# Side-chain replacements in a nanobody against a CsbD family protein

The target is a CsbD family protein from Mycolicibacterium.

Target sequence: MSVTSGPINLVKSVLDLGVGVVKQILGVVLGNEKLEEQGKAQQDKAEAEKDVAKKEAEAEAARAEAKTQEARQKAAEKS

Starting nanobody, numbered sequentially: QVQLVESGGGSVQAGGSLRLSCAASGYLSDISAIGWFRQAPGKEREGVAALDILEGEPYYADSVKGRFTVSLDNAKNTVYLQMNSLKPEDTALYYCAAFRVTFDGGGGPDVTWYWGQGTQVTVSA

Computed backbone of the complex, before any changes:
């Protein structure tokens, strides 16, 4: 799902993931465990940011649905 | 395609210095990192120093930290390894290497490696 209101956030998330992969590779090949863990953490953060954006879109859809059902109920009460 | 050509290897006495060069050519626009590996006879190839092109940060193996410096000349597409305070343990065939990280949307990142032919560094006691 493309978030129409936040294309800059999606681009930043993809760039952060790429930087994380590079750090992980460099950590492995240089024997630098701290750098490797930093790279893994950056990848995990980027994935979490994508998941948050998905959940926020789902919450907006659920709130819209709840408002629709409330309006339907109120209309039926007045009839 | 990416081509990497090393130069600057040679023989020096312990405590001396050498500067290696790696001239890069071909399609370079999205190389993710470039750096140096080495392999001594009978040993596994090991990473020495590298530049993260995306963030512009250098990183080093512990065995060379403080003695070696990696740098990039963007105008010449050339990566350098300045090697100071050389020890006999630094004797090895030194390779320039680069990799590209791409995302095709299926099962995770793809990593493509490019390697030079190597240049010999010999440090005598």
């Amino acid at each position: 799902m493309s978030v129409t209101s936040g294309p800059i956030n999606l681009v930043k998330s993809v760039l952060d993931l790429g930087v994380g992969v590079v750090k992980q590779i460099l950590g492995v090949v240089l024997g630098n465990e701290k750098l490797e863990e930093q790279g893994k953490a950056q990848q995990d953060k980027a994935e979490a940011e994508k998941d948050v954006a998905k959940k926020e879109a789902e919450a907006e859809a659920a709130r819209a649905e709840a408002k629709t059902q409330e309006a339907r109920q109120k209309a039926a009460e007045k009839s | 395609q990416v081509q990497l050509v090393e130069s600057g290897g040679g023989s020096v006495q312990a405590g001396g210095s050498l500067r290696l060069s790696c001239a890069a050519s071909g399609y370079l626009s999205d190389i993710s990192a470039i750096g140096w590996f080495r392999q001594a006879p009978g040993k596994e190839r090991e990473g020495v120093a590298a530049l993260d092109i995306l963030e512009g940060e250098p990183y080093y193996a512990d065995s060379v930290k403080g003695r070696f410096t990696v740098s990039l000349d963007n105008a010449k597409n050339t990566v350098y390894l300045q090697m100071n305070s050389l020890k006999p343990e630094d004797t090895a065939l030194y390779y320039c290497a680069a990799f590209r990280v791409t995302f095709d949307g299926g099962g995770g990142p793809d990593v493509t490696w490019y390697w030079g032919q190597g240049t010999q560094v010999t440090v005598s006691a």

All structures and binding effects are computed predictions, untested by experiment.

## p.Tyr59Trp/p.Phe99Trp

Tyr59 in the binder's CDR2 rests against target Leu26 and Leu35, while Phe99 in CDR3 covers target Val22, Ile25 and Leu26. Enlarging both to tryptophan is predicted to make binding far weaker. No reliable complex emerges, perhaps because one or both indoles crowd the helix.

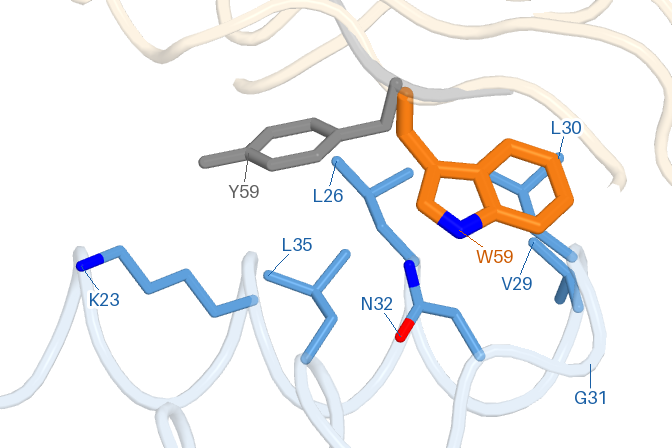
p.Tyr59Trp, overlaid on the earlier pose near target Leu26 and Leu35, with the old side chain gray, the new orange and the target blue. Each close-up shows one of several predicted models, with close polar atoms joined by dashes; some don't hold up in repeat predictions, and the text doesn't count them.

## p.Leu54Arg/p.Tyr59Arg

In CDR2, Leu54 contacts target Val19, and Tyr59 contacts target Leu26 and Leu35. The double arginine mutant is predicted to bind about as well as the starting design, which is retained. Arg54 only grazes the target, but Arg59 keeps Leu35, its aliphatic stem probably standing in for part of the ring.

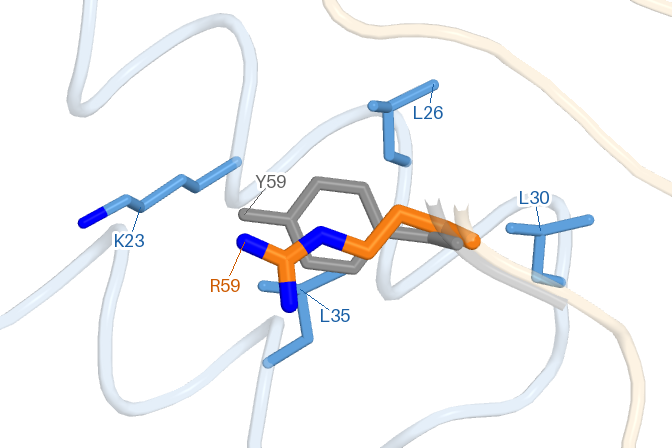
p.Tyr59Arg beside target Leu26 and Leu35.

## p.Phe103Leu

Phe103 in CDR3 lies over target Leu17 and Gly18. With leucine here, the modeled association is about as strong as before, and the replacement is dropped. Leu103 meets target Val14 instead, apparently trading one hydrophobic contact for another.

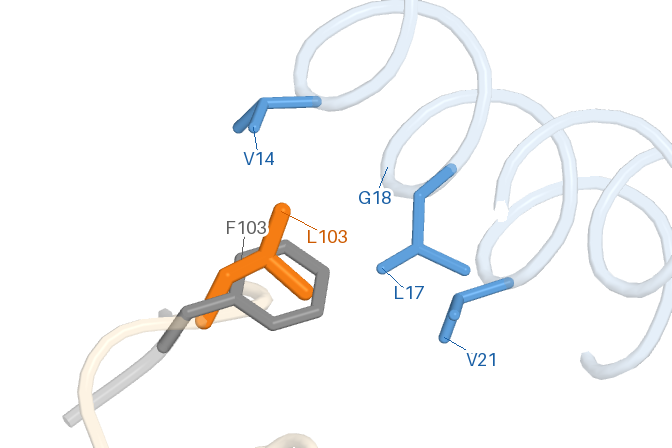
p.Phe103Leu near target Val14, Leu17 and Gly18.

## p.Glu55Val/p.Phe99Pro/p.Phe103Trp

Glu55 in CDR2 touches target Val19 and forms a salt bridge with target Lys23, while Phe99 and Phe103 cover the helix's nonpolar face. Together, the replacements weaken predicted binding. The mutant cannot be placed reliably. Loss of the charge pair, a proline-constrained backbone or tryptophan's bulk could each contribute.

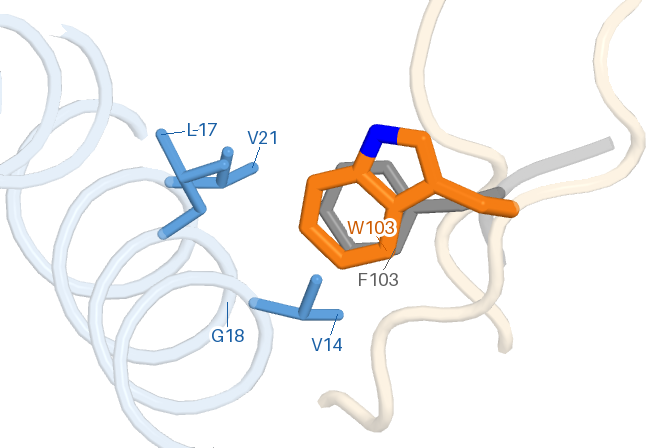
p.Phe103Trp near target Leu17 and Gly18.

## p.Gly56Asp/p.Phe103Ile

Gly56 in CDR2 has no lasting target contact, and Phe103 meets target Leu17 and Gly18. This mutant is predicted to bind better and becomes the best design so far. Ile103 engages target Val14 and Leu17, Asp56 stays free, and binder Asp52 shifts from target Val22 to Leu26. Isoleucine's branching may suit this aliphatic patch, although the effects of the two replacements cannot be separated.

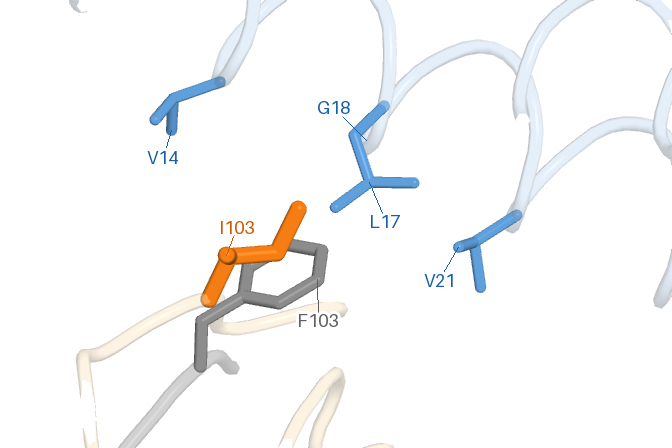
p.Phe103Ile near target Val14 and Leu17.

## p.Ala50Val/p.Phe99Gln

Ala50 in CDR2 brushes target Leu26 and Leu30, and Phe99 covers target Val22, Ile25 and Leu26. The mutant's computed affinity is lower than that of the best design so far. Val50 settles against Leu26, but Gln99 only skims the ring's former partners, and binder Val101 loses target Val21. A polar amide probably covers this hydrophobic surface poorly.

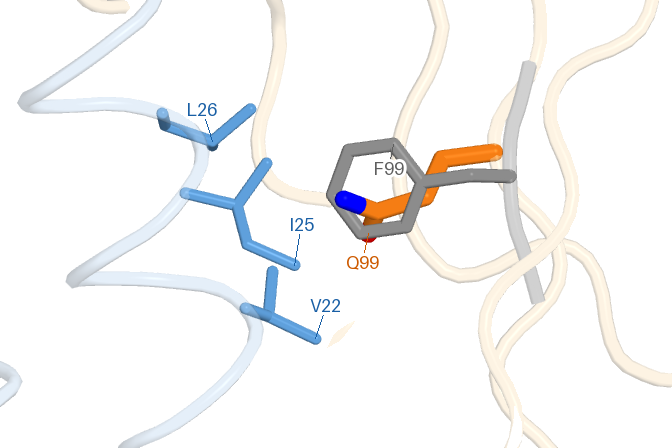
p.Phe99Gln facing target Val22, Ile25 and Leu26.

## p.Ile103Arg/p.Val111Tyr

In CDR3, Ile103 contacts target Val14 and Leu17, and Val111 contacts target Ile25. The replacements make predicted binding much weaker. No dependable arrangement is found, possibly because a charge and a bulky ring are introduced where compact aliphatic groups fitted.

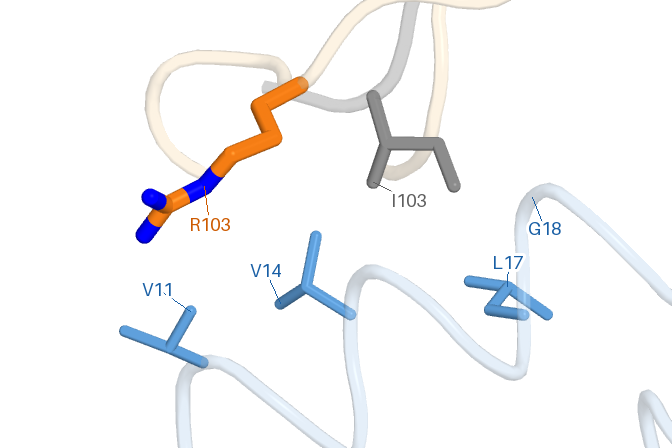
p.Ile103Arg near target Val14 and Leu17.

## p.Asp110Ser/p.Val111Thr

Asp110 in CDR3 has no steady partner on the target, while Val111 touches target Ile25. The mutant is expected to bind about as well as the best design so far and is set aside. Ser110 remains free, and Thr111 keeps Ile25, plausibly because threonine shares valine's branched shape.

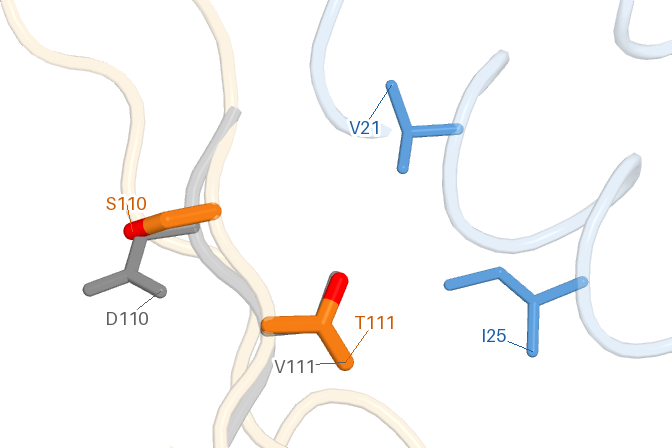
p.Asp110Ser/p.Val111Thr near target Val21 and Ile25.

## p.Ile103Ser/p.Pro109Glu

Ile103 sits against target Val14 and Leu17, and Pro109, also in CDR3, against target Val21. In this mutant the modeled association is far weaker. Ser103 makes no lasting contact, whereas Glu109 still reaches Val21. Lost hydrophobic burial is a likely cost, and removing proline may also loosen the loop.

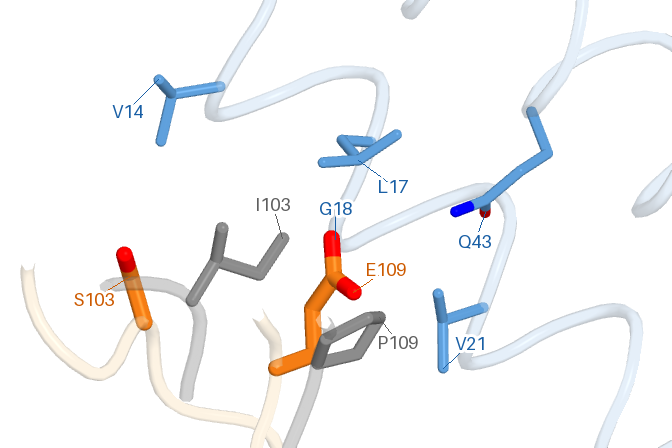
p.Ile103Ser/p.Pro109Glu near target Val14, Leu17 and Val21.

## p.Glu57Ala/p.Gly108Arg/p.Asp110Ser

Glu57 in CDR2 and Gly108 and Asp110 in CDR3 all lack persistent target contacts. Replacing them strengthens predicted binding, and the mutant becomes the best design so far. The new residues make no steady contacts either, so direct interactions do not explain the gain. More positive charge or altered loop conformation might contribute.

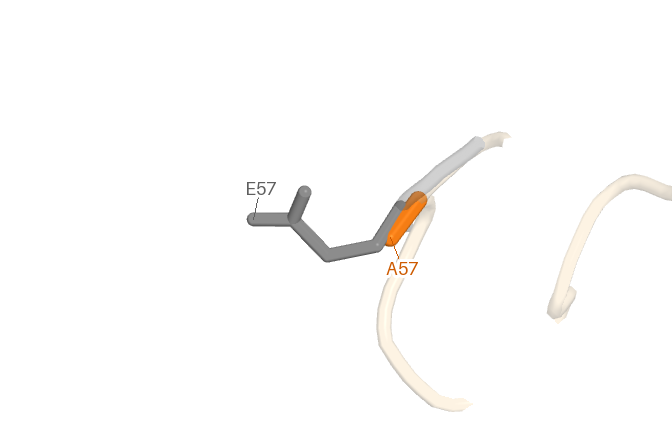
p.Glu57Ala, with no target residue close enough to show.

## p.Gly106Ser

Gly106 in CDR3 lightly touches target Lys50. The serine mutant is predicted to bind about as well as the best design so far and is not kept. Ser106 makes the same glancing contact, suggesting that its hydroxyl adds little.

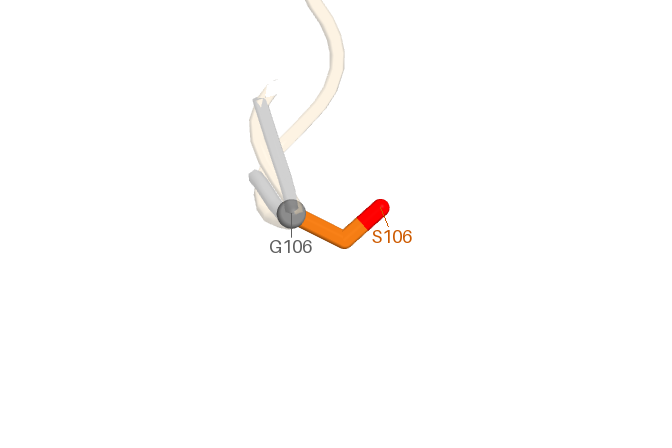
p.Gly106Ser, with no target residue near enough to draw.

## p.Gly107Phe

Gly107 in CDR3 just brushes target Leu17. With phenylalanine here, computed affinity is higher, and this becomes the best design so far. The ring meets target Ser13, Val14 and Leu17 on one helical stretch and Ala46, Glu47 and Lys50 on another. It probably buries surface that glycine left open, including the nonpolar stems of the charged residues.

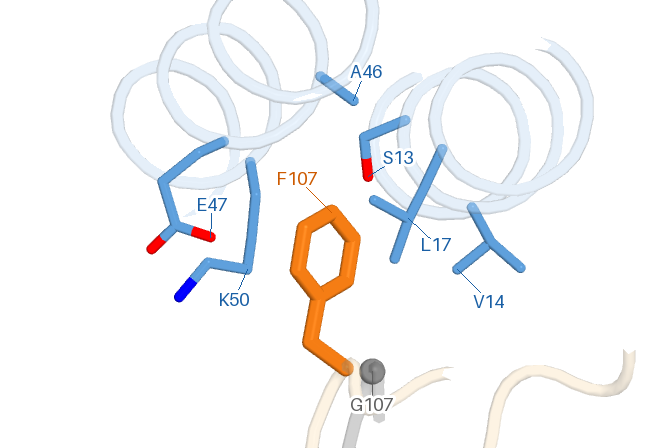
p.Gly107Phe among target Ser13, Val14, Leu17, Ala46, Glu47 and Lys50.

## p.Tyr59Pro/p.Phe99Tyr

Tyr59 and Phe99 both contact target Leu26, along with Leu35 and Val22/Ile25, respectively. The replacements are predicted to make binding far weaker. Pro59 only grazes target Leu30. Tyr99 keeps Val22 and Ile25 and hydrogen-bonds to Val22's backbone, but loses Leu26, as do binder Ala33 and Asp52; the latter also leaves Val22. The new hydrogen bond apparently cannot offset the uncovering of Leu26.

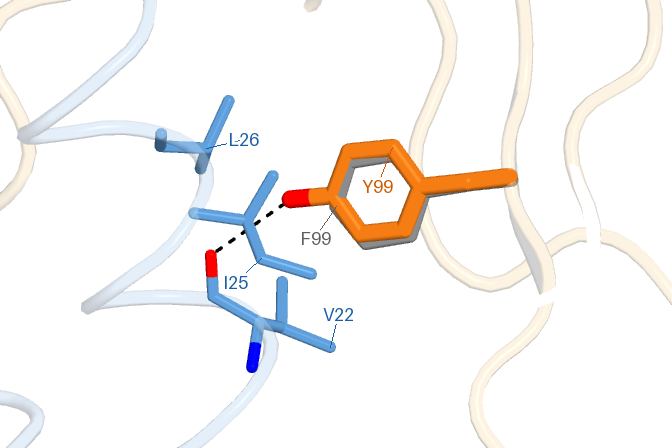
p.Phe99Tyr beside target Val22, Ile25 and Leu26.

## p.Asp52Ser/p.Phe107Leu

Asp52 in CDR2 lies against target Val22 and Leu26, and Phe107 spans the two helical stretches. The mutant is a poorer predicted binder than the best design so far. Ser52 only skims its partners, and Leu107 retains just target Val14 and Lys50. Binder Ala50 and Leu54 gain target Leu26 and Gly18, respectively, while binder Val101 loses Val22. Both smaller side chains probably leave space unfilled.

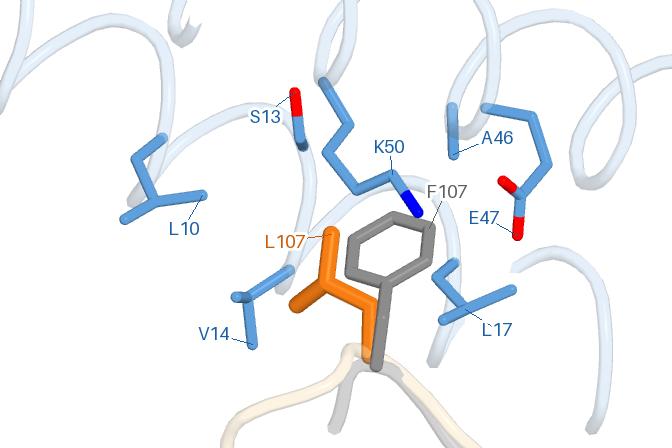
p.Phe107Leu near target Val14 and Lys50.

## p.Phe107Ile

Phe107 reaches from target Ser13, Val14 and Leu17 to Ala46, Glu47 and Lys50. With isoleucine here, the modeled association is weaker. Ile107 merely brushes Leu17 and Lys50, and binder Asp52 loses target Val22. Hydrophobicity alone seems insufficient without the ring's length and breadth.

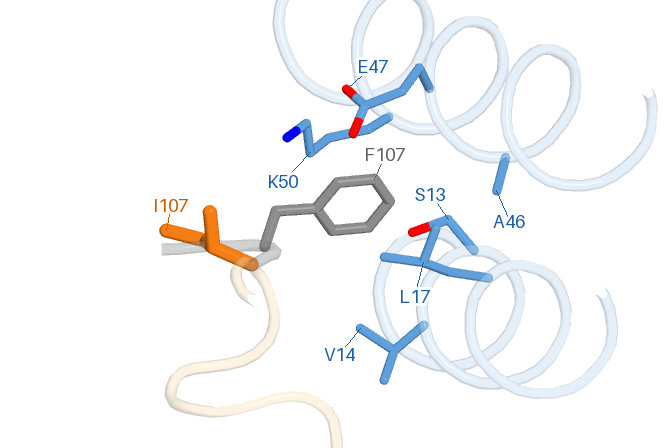
p.Phe107Ile near target Leu17 and Lys50.

## p.Leu54Pro/p.Phe99Thr/p.Ile103Leu

Leu54 now contacts target Val19 and Val22, Phe99 covers Val22, Ile25 and Leu26, and Ile103 meets Val14, Leu17 and Gly18. These replacements make predicted binding much weaker. Pro54 and Thr99 disengage, and binder Asp52 and Glu55 lose their nonpolar contacts, although Phe107 gains target Leu10. Leu103 keeps Val14 and Leu17 and was tolerated earlier, so the other two replacements are likelier causes.

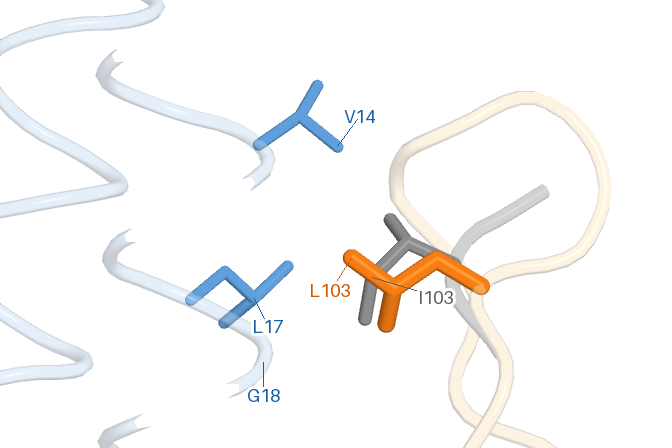
p.Ile103Leu beside target Val14, Leu17 and Gly18.

## p.Ser29Gly/p.Arg100Glu/p.Gly106Ser

Ser29 in CDR1 and Arg100 and Gly106 in CDR3 make no sustained target contact. The mutant is expected to bind about as well as the best design so far and is not adopted. The new residues also stay clear, which may explain why even a charge reversal is tolerated.

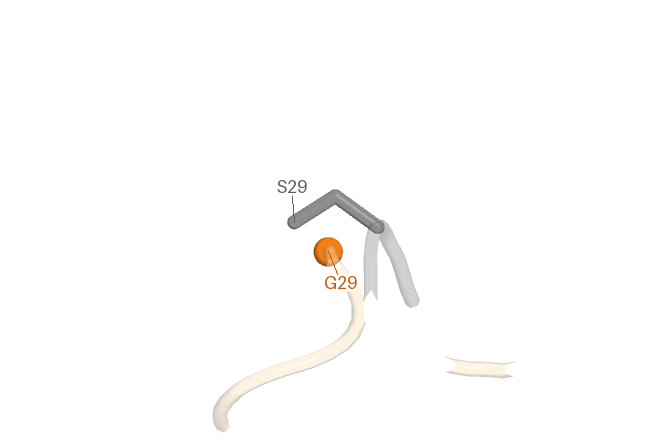
p.Ser29Gly, with no target residue within drawing range.

## The resulting design and what the target favors

The best design overall carries p.Gly56Asp/p.Glu57Ala/p.Phe103Ile/p.Gly107Phe/p.Gly108Arg/p.Asp110Ser. It is predicted to bind far better than the starting nanobody, with moderate confidence in the modeled interface.

Final sequence: QVQLVESGGGSVQAGGSLRLSCAASGYLSDISAIGWFRQAPGKEREGVAALDILEDAPYYADSVKGRFTVSLDNAKNTVYLQMNSLKPEDTALYYCAAFRVTIDGGFRPSVTWYWGQGTQVTVSA

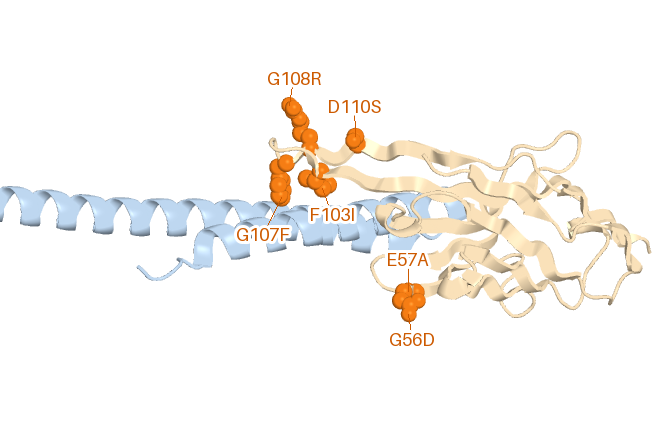
The final complex, with the target pale blue, the binder pale orange and the replaced side chains as orange spheres.

The predictions favor close nonpolar coverage of the target's helical face from Val14 to Val29. Phenylalanine at binder position 99 covers target Val22, Ile25 and Leu26, and every mutant replacing it fares worse, though always with other changes. Phenylalanine at 107 extends the interface to target Ala46, Glu47 and Lys50 and gives the only gain traceable to a single replacement. Position 103 suits a medium-sized hydrophobic residue, with isoleucine in the best design.

Around these, binder Val101, Pro109, Val111 and Trp113 line target Val21, Val22 and Ile25, with threonine also tolerated at 111. Binder Ala33, Asp52 and Tyr59 surround target Leu26, and Leu54 covers target Val19 and Val22. Long arginine side chains are tolerated together at 54 and 59. The model also retains the salt bridge from binder Glu55 to target Lys23, and the framework's hold on target Val29 through Phe37 and a Gly47 backbone hydrogen bond.

The predictions argue against smaller aliphatic residues at 107. Less directly, because the evidence comes from combined replacements, they disfavor polar or oversized side chains at 99 and 103, a bulky ring at 111, and proline at 54, 59 or 99.